The target is a nitroreductase from Branchiibius, with this sequence: MAMVIEQNGFERFFNRLMSRLAKHGFGPMGMQQLIVRGRSSGQERTAAVNPLPLDGSLYLVAARGETQWVRNARASRTVVLRKRSRRSAYVIEQVKGDEAVAVLRTYLKKWGFEVKSFFDGVGPDASAADLAAAAEVHPVFRLSPCPTGRS

The starting design is a 64-residue minibinder: DEELIRDLKIAIRDLKYMIKDVKETGNVPPAGFMGHPHPMDKDEAIAYMELTKEFFEEVLAELQ

The predicted pose of the binder on its target:
Amino acid sequence: MAMVIEQNGFERFFNRLMSRLAKHGFGPMGMQQLIVRGRSSGQERTAAVNPLPLDGSLYLVAARGETQWVRNARASRTVVLRKRSRRSAYVIEQVKGDEAVAVLRTYLKKWGFEVKSFFDGVGPDASAADLAAAAEVHPVFRLSPCPTGRS
Amino acid sequence: DEELIRDLKIAIRDLKYMIKDVKETGNVPPAGFMGHPHPMDKDEAIAYMELTKEFFEEVLAELQ
């Protein structure tokens, strides 16, 4: 079929382009590195995250739930986002209620194709009650710029 | 790198056409499209292609 041939050609082109971008230091699509101090070791730990801007604020969603970065972030209360060579320090704070619901809905619209398996069928069209329950399992955090700029 | 810039522009153009096609026809790409292992519905496929296009646009802007 003509569409199969065009898709195969596009797929090979896309794969080569992504490989070349990686060689130039462009990371996976949309992903930034979260850096947080380990709560026991004091050493820097890293995790891949997709920061979400919404209504003038910046958020992280813990799609996998209570992982090590979440525990470390709560203990440290500060984190660093790295995009290529740029580092930006933030105070991190969990949000709940209507704010968390709005963030999760937007997050699932944007990233649902990637993360839907973690959310047990809860999608962006779920009720506010279902999204609020999802926020208890998948914490939502707000990032505020750190006044002292720890890099 | 002129070749990388050219290829980014081609990829952005092709994604624009594919997004328009999915929006107009509802015909979604098969599983494995752009390395995505699972089938996507219309809204998911559009979201994935738009995020990919946005990423390429950001890279292109950084290179120019």

The site centres on a hydrophobic helical stretch of the target, carrying F10, F13, F14, L17, M18 and L21, and a loop carrying F26 and M29. The target's W111 and F113 extend this surface, while its R20, K83, R84, K110 and K116 supply positive charge. The binder meets the site with two helices and the loop between them. All structures and binding changes described here are computational predictions, not experimental observations. Each trial mutates the current lead, the best design up to that point.

## Trial 1

Q: What does D7I/F55I, one mutation in each helix, do to the starting design?

A: It makes a poorer predicted binder. The binder's F55 lies against target M18, L21, F26 and M29, whereas isoleucine reaches only M29 and G30. D7I trades a salt bridge to target R20 for added contact with L17. Losing the broad aromatic ring is a likely cost, though the two effects are not separated.

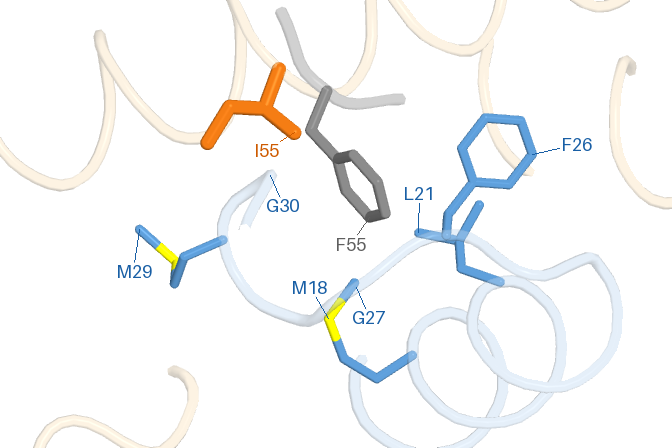
F55I beside target M18, L21, F26 and M29, with the old side chain gray, the new one orange and target residues blue. Only one of the repeated predictions is pictured each time, with dashes for its possible hydrogen bonds; a bond that most other predictions lack is treated as absent in the text.

## Trial 2

Q: How does E3F/I10L, in the first helix, fare?

A: It is a comparable predicted binder, so the current lead stays. The binder's E3 salt bridge to target R20 disappears, and leucine at position 10 only grazes target F13, where isoleucine rests firmly. Neither original contact appears essential.

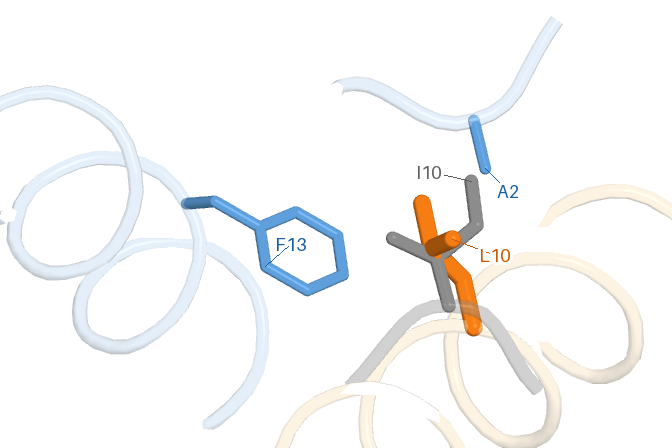
I10L with target A2 and F13.

## Trial 3

Q: What follows from V59A/E62K, near the end of the second helix?

A: The result is a far poorer predicted binder. In the current lead both positions touch target F26, and binder E62 pairs with target R84. The mutant cannot be placed reliably, so its contacts are unknown, but a lysine facing that arginine plausibly turns attraction into repulsion.

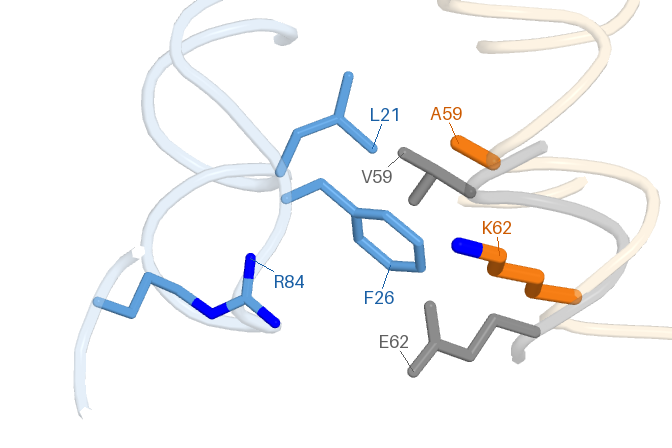
V59A and E62K with target L21, F26 and R84.

## Trial 4

Q: How does the design respond to E3A/F56T?

A: It becomes a poorer predicted binder. F56, on the binder's second helix, nestles among target F14, L17, M18 and L21, while the small, polar threonine hardly reaches F14. E3A removes the bridge to target R20, but that loss is tolerated in trial 2, which points to the missing ring.

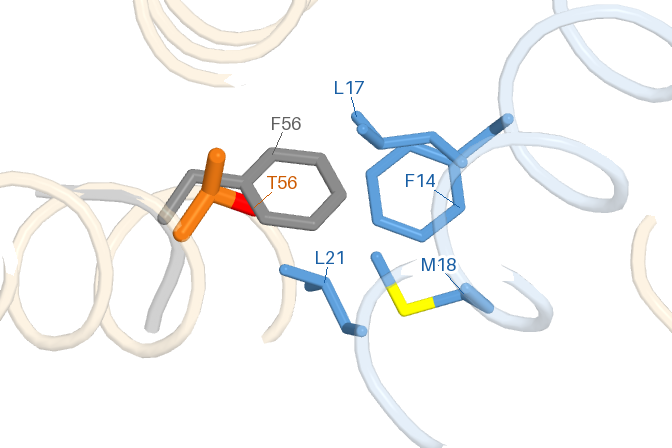
F56T with target F14, L17, M18 and L21.

## Trial 5

Q: What about Y48F/V59A, both in the second helix?

A: This is about as good a predicted binder as the current lead, and it is not kept. Phenylalanine preserves the tyrosine's contacts with target M29 and F113, suggesting the hydroxyl is dispensable. Alanine still touches target F26, making E62K the likelier cause of the drop in trial 3.

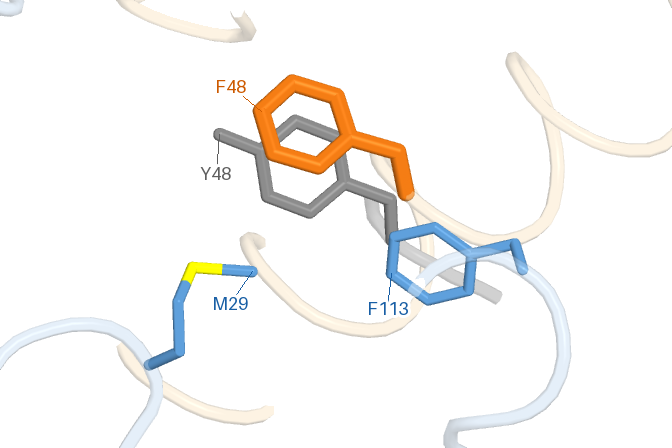
Y48F with target M29 and F113.

## Trial 6

Q: Where do the hydrophobic swaps L4I/F55M leave the design?

A: They leave it a poorer predicted binder. On the first helix, binder L4 touches target R20, L21 and H24, and isoleucine keeps only H24. Methionine at 55, like isoleucine earlier, loses target M18, L21 and F26. Shape seems to matter here as well as hydrophobicity.

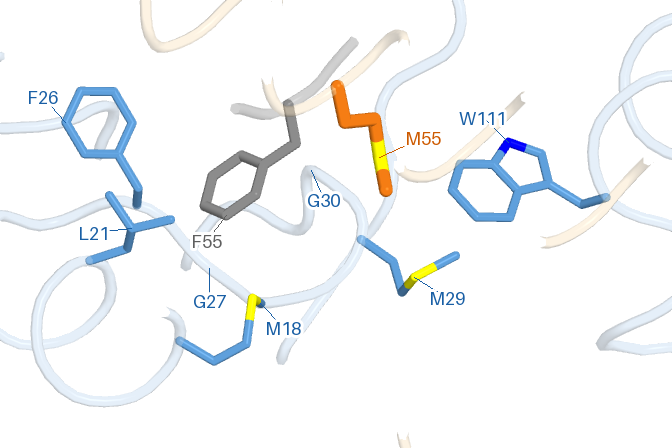
F55M with target M18, L21, F26, M29 and G30.

## Trial 7

Q: What is the effect of A11V/F33N, in the first helix and the connecting loop?

A: The pair gives a poorer predicted binder. Valine adds target F10 and L17 to alanine's contact with F13. Asparagine, however, leaves target F10 for Q7, and neighbouring binder M34 loses its backbone hydrogen bond to target E11. The disturbed loop may outweigh the extra packing.

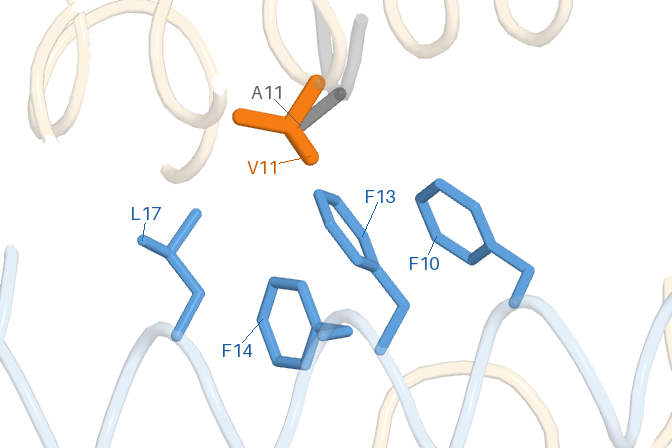
A11V with target F10, F13, F14 and L17.

## Trial 8

Q: How does D7L/P30H, also in the first helix and loop, compare?

A: It is a similar predicted binder, and the current lead stands. Leucine still lies against target F13 and R20 without the aspartate's salt bridge, which supports F55I as the main liability in trial 1. Binder P30 only brushes target Q7, so little seems lost when histidine finds no lasting partner.

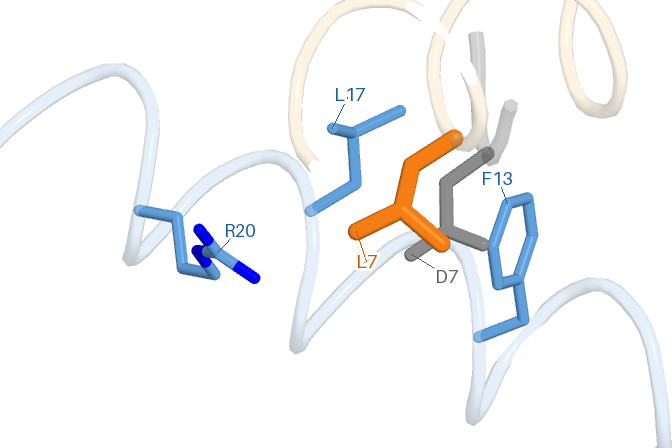
D7L with target F13, L17 and R20.

## Trial 9

Q: What happens with F33Y/E58I, in the loop and the second helix?

A: The design becomes a much poorer predicted binder. One mutation adds a hydroxyl to the ring that meets target F10, and the other removes the acid paired with target K83. No dependable bound structure emerges, so contacts cannot show which is responsible.

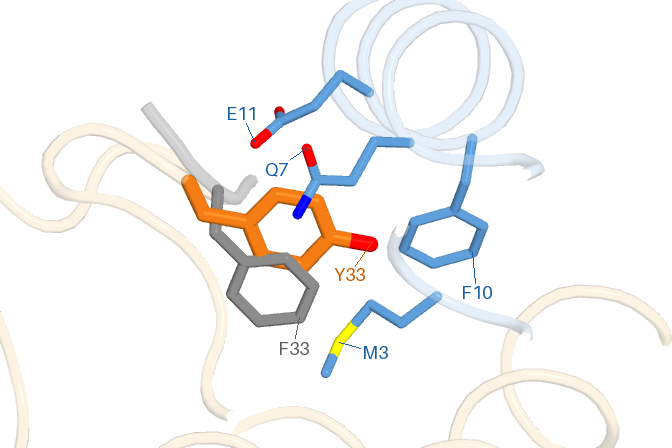
F33Y with target M3, Q7, F10 and E11.

## Trial 10

Q: What comes of E44D/L51V, which shortens two side chains in the second helix?

A: It yields a better predicted binder and becomes the current lead. Aspartate retains the salt bridge to target K116 and contact with F113, and valine still meets target K110, W111 and F113. Binder A47 now touches target F113, while binder H36 stops packing against it. Shorter side chains may let the helix settle closer, but neither mutation can be credited alone.

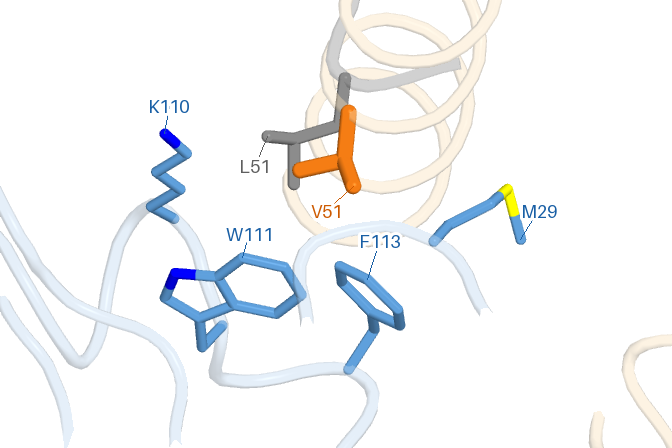
L51V with target M29, K110, W111 and F113.

## Trial 11

Q: With E44D/L51V carried forward, what does P30E/F56S do?

A: It produces a far poorer predicted binder. Serine gives up the ring's packing with target F14, L17, M18 and L21, keeping just a trace of F14. In the loop, glutamate loses proline's contact with target Q7. As with threonine at 56, an unfilled hydrophobic patch is the likely problem.

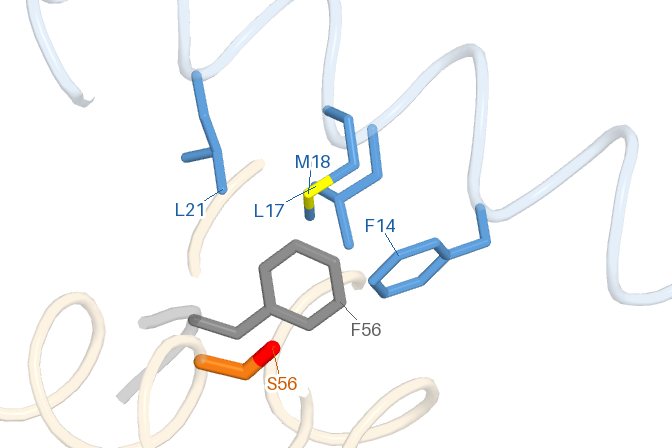
F56S with target F14, L17, M18 and L21.

## Trial 12

Q: How do the adjacent second-helix mutations E58D/V59A turn out?

A: They make a better predicted binder, which takes over as the current lead. Aspartate loses the bridge to target K83, alanine maintains contact with target F26, and binder E62 gains a bridge to target R86. That new pairing may contribute. V59A brings no gain alongside Y48F in trial 5, so the benefit may depend on E58D or on the combination.

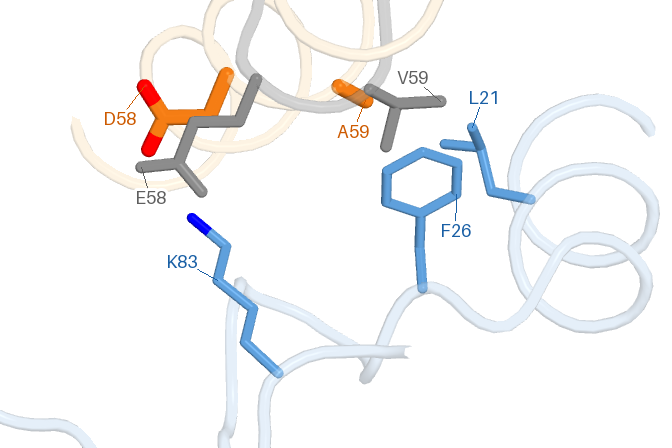
E58D and V59A with target L21, F26 and K83.

## Trial 13

Q: What does A11F/Y17I, in the first helix, do to this new lead?

A: It gives a roughly equal predicted binder and is not adopted. Phenylalanine extends alanine's contact with target F13 to F10, F14 and L17. Meanwhile isoleucine loses tyrosine's contact with target M3, binder T52 parts from target F14, and binder E3 no longer pairs with target R20. Gains and losses may cancel.

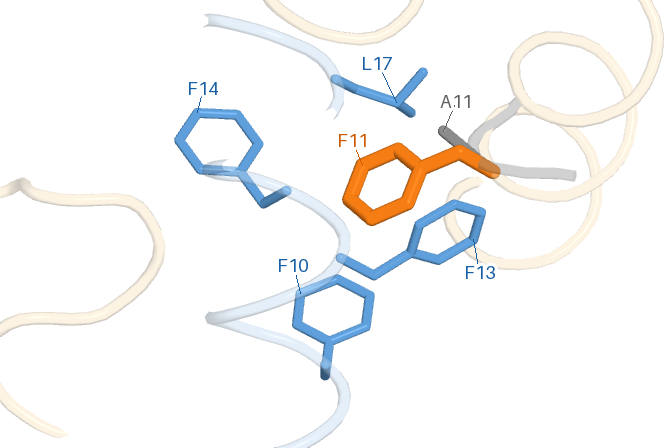
A11F with target F10, F13, F14 and L17.

## Trial 14

Q: How does D1L/D7E, at the N-terminus and in the first helix, fare?

A: It is a poorer predicted binder. Glutamate keeps both the contact with target F13 and the bridge to R20. Position 1 loses a faint touch on target H24, and binder L4 loses target R20. These small shifts do not clearly explain the result.

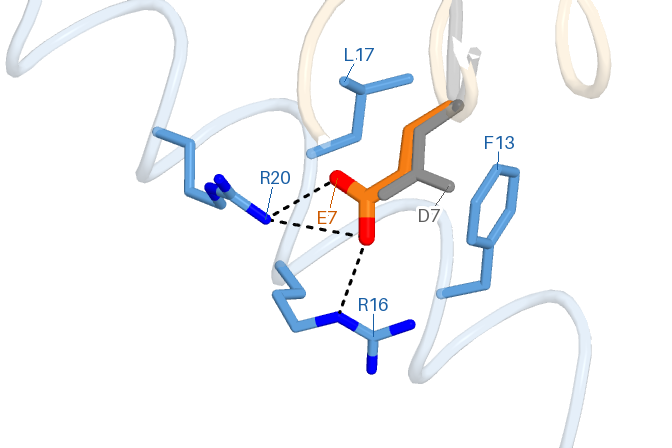
D7E with target F13, R16, L17 and R20.

## Trial 15

Q: What if the same terminal mutation joins one in the loop, as D1L/M34A?

A: A poorer predicted binder results. Binder M34 spans target F10 and F14 and makes a backbone hydrogen bond to E11, whereas alanine retains only F14. Position 1 hardly touches target H24 either way. Reduced loop packing is a plausible cause, although D1L, present in two setbacks, may share the blame.

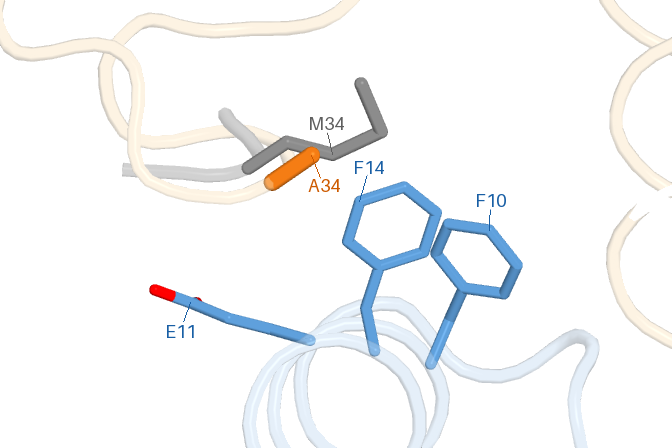
M34A with target F10, E11 and F14.

## Trial 16

Q: What is the outcome of F33Y/E62R, in the loop and the second helix?

A: It is a far poorer predicted binder. Arginine loses glutamate's bridges to target R84 and R86 and puts positive charge beside R84, echoing E62K. Tyrosine keeps target F10 and adds Q7 and E11. Repulsion is a likely explanation, but F33Y also features in the large drop of trial 9 and cannot be cleared.

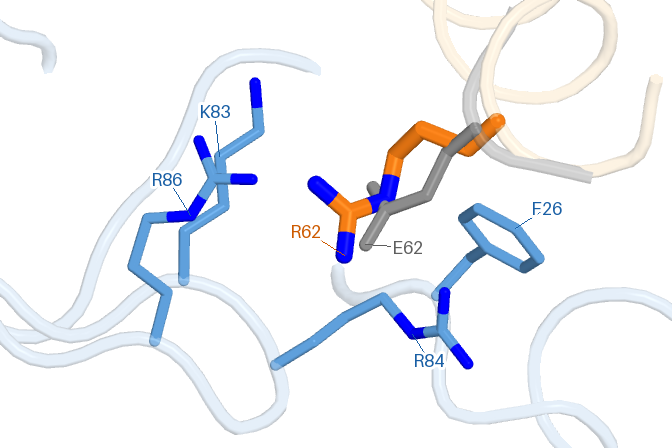
E62R with target F26, K83, R84 and R86.

## The resulting design

The best design overall comes from trial 12, carries E44D/L51V/E58D/V59A, and is a far better predicted binder than the start, with a confidently modelled interface.

Its sequence is: DEELIRDLKIAIRDLKYMIKDVKETGNVPPAGFMGHPHPMDKDDAIAYMEVTKEFFEDALAELQ

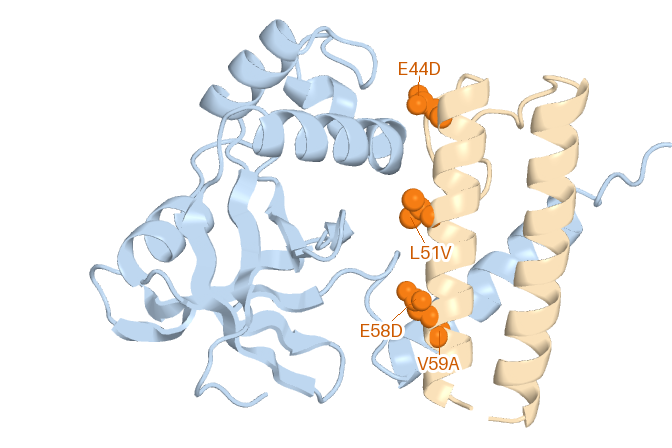
The whole final complex, with the target pale blue, the binder pale orange and side chains that differ from the start as orange spheres.

## What the predictions favor

Because mutations come in pairs, preferences at single positions are inferences. The predictions favor a hydrophobic core built on binder F55 and F56, whose rings together cover target F14, L17, M18, L21, F26 and M29. They also favor keeping binder L4 against target L21, and binder F33 and M34 against target F10. At the edges, they favor acids: binder E62 facing target R84 and R86, and binder D44 facing target K116. Compact side chains suit the rest of this helix face, in the pairs D44 with V51 and D58 with A59.

There appears to be more freedom at binder positions 3 and 10, and either tyrosine or phenylalanine serves at 48. Extra bulk at 11 adds contacts without a predicted gain in the pairs tried. The predictions argue most strongly against positive charge at 62, small polar residues at 56 and loss of the ring at 55, and they suggest caution in replacing the binder's loop residues F33 and M34.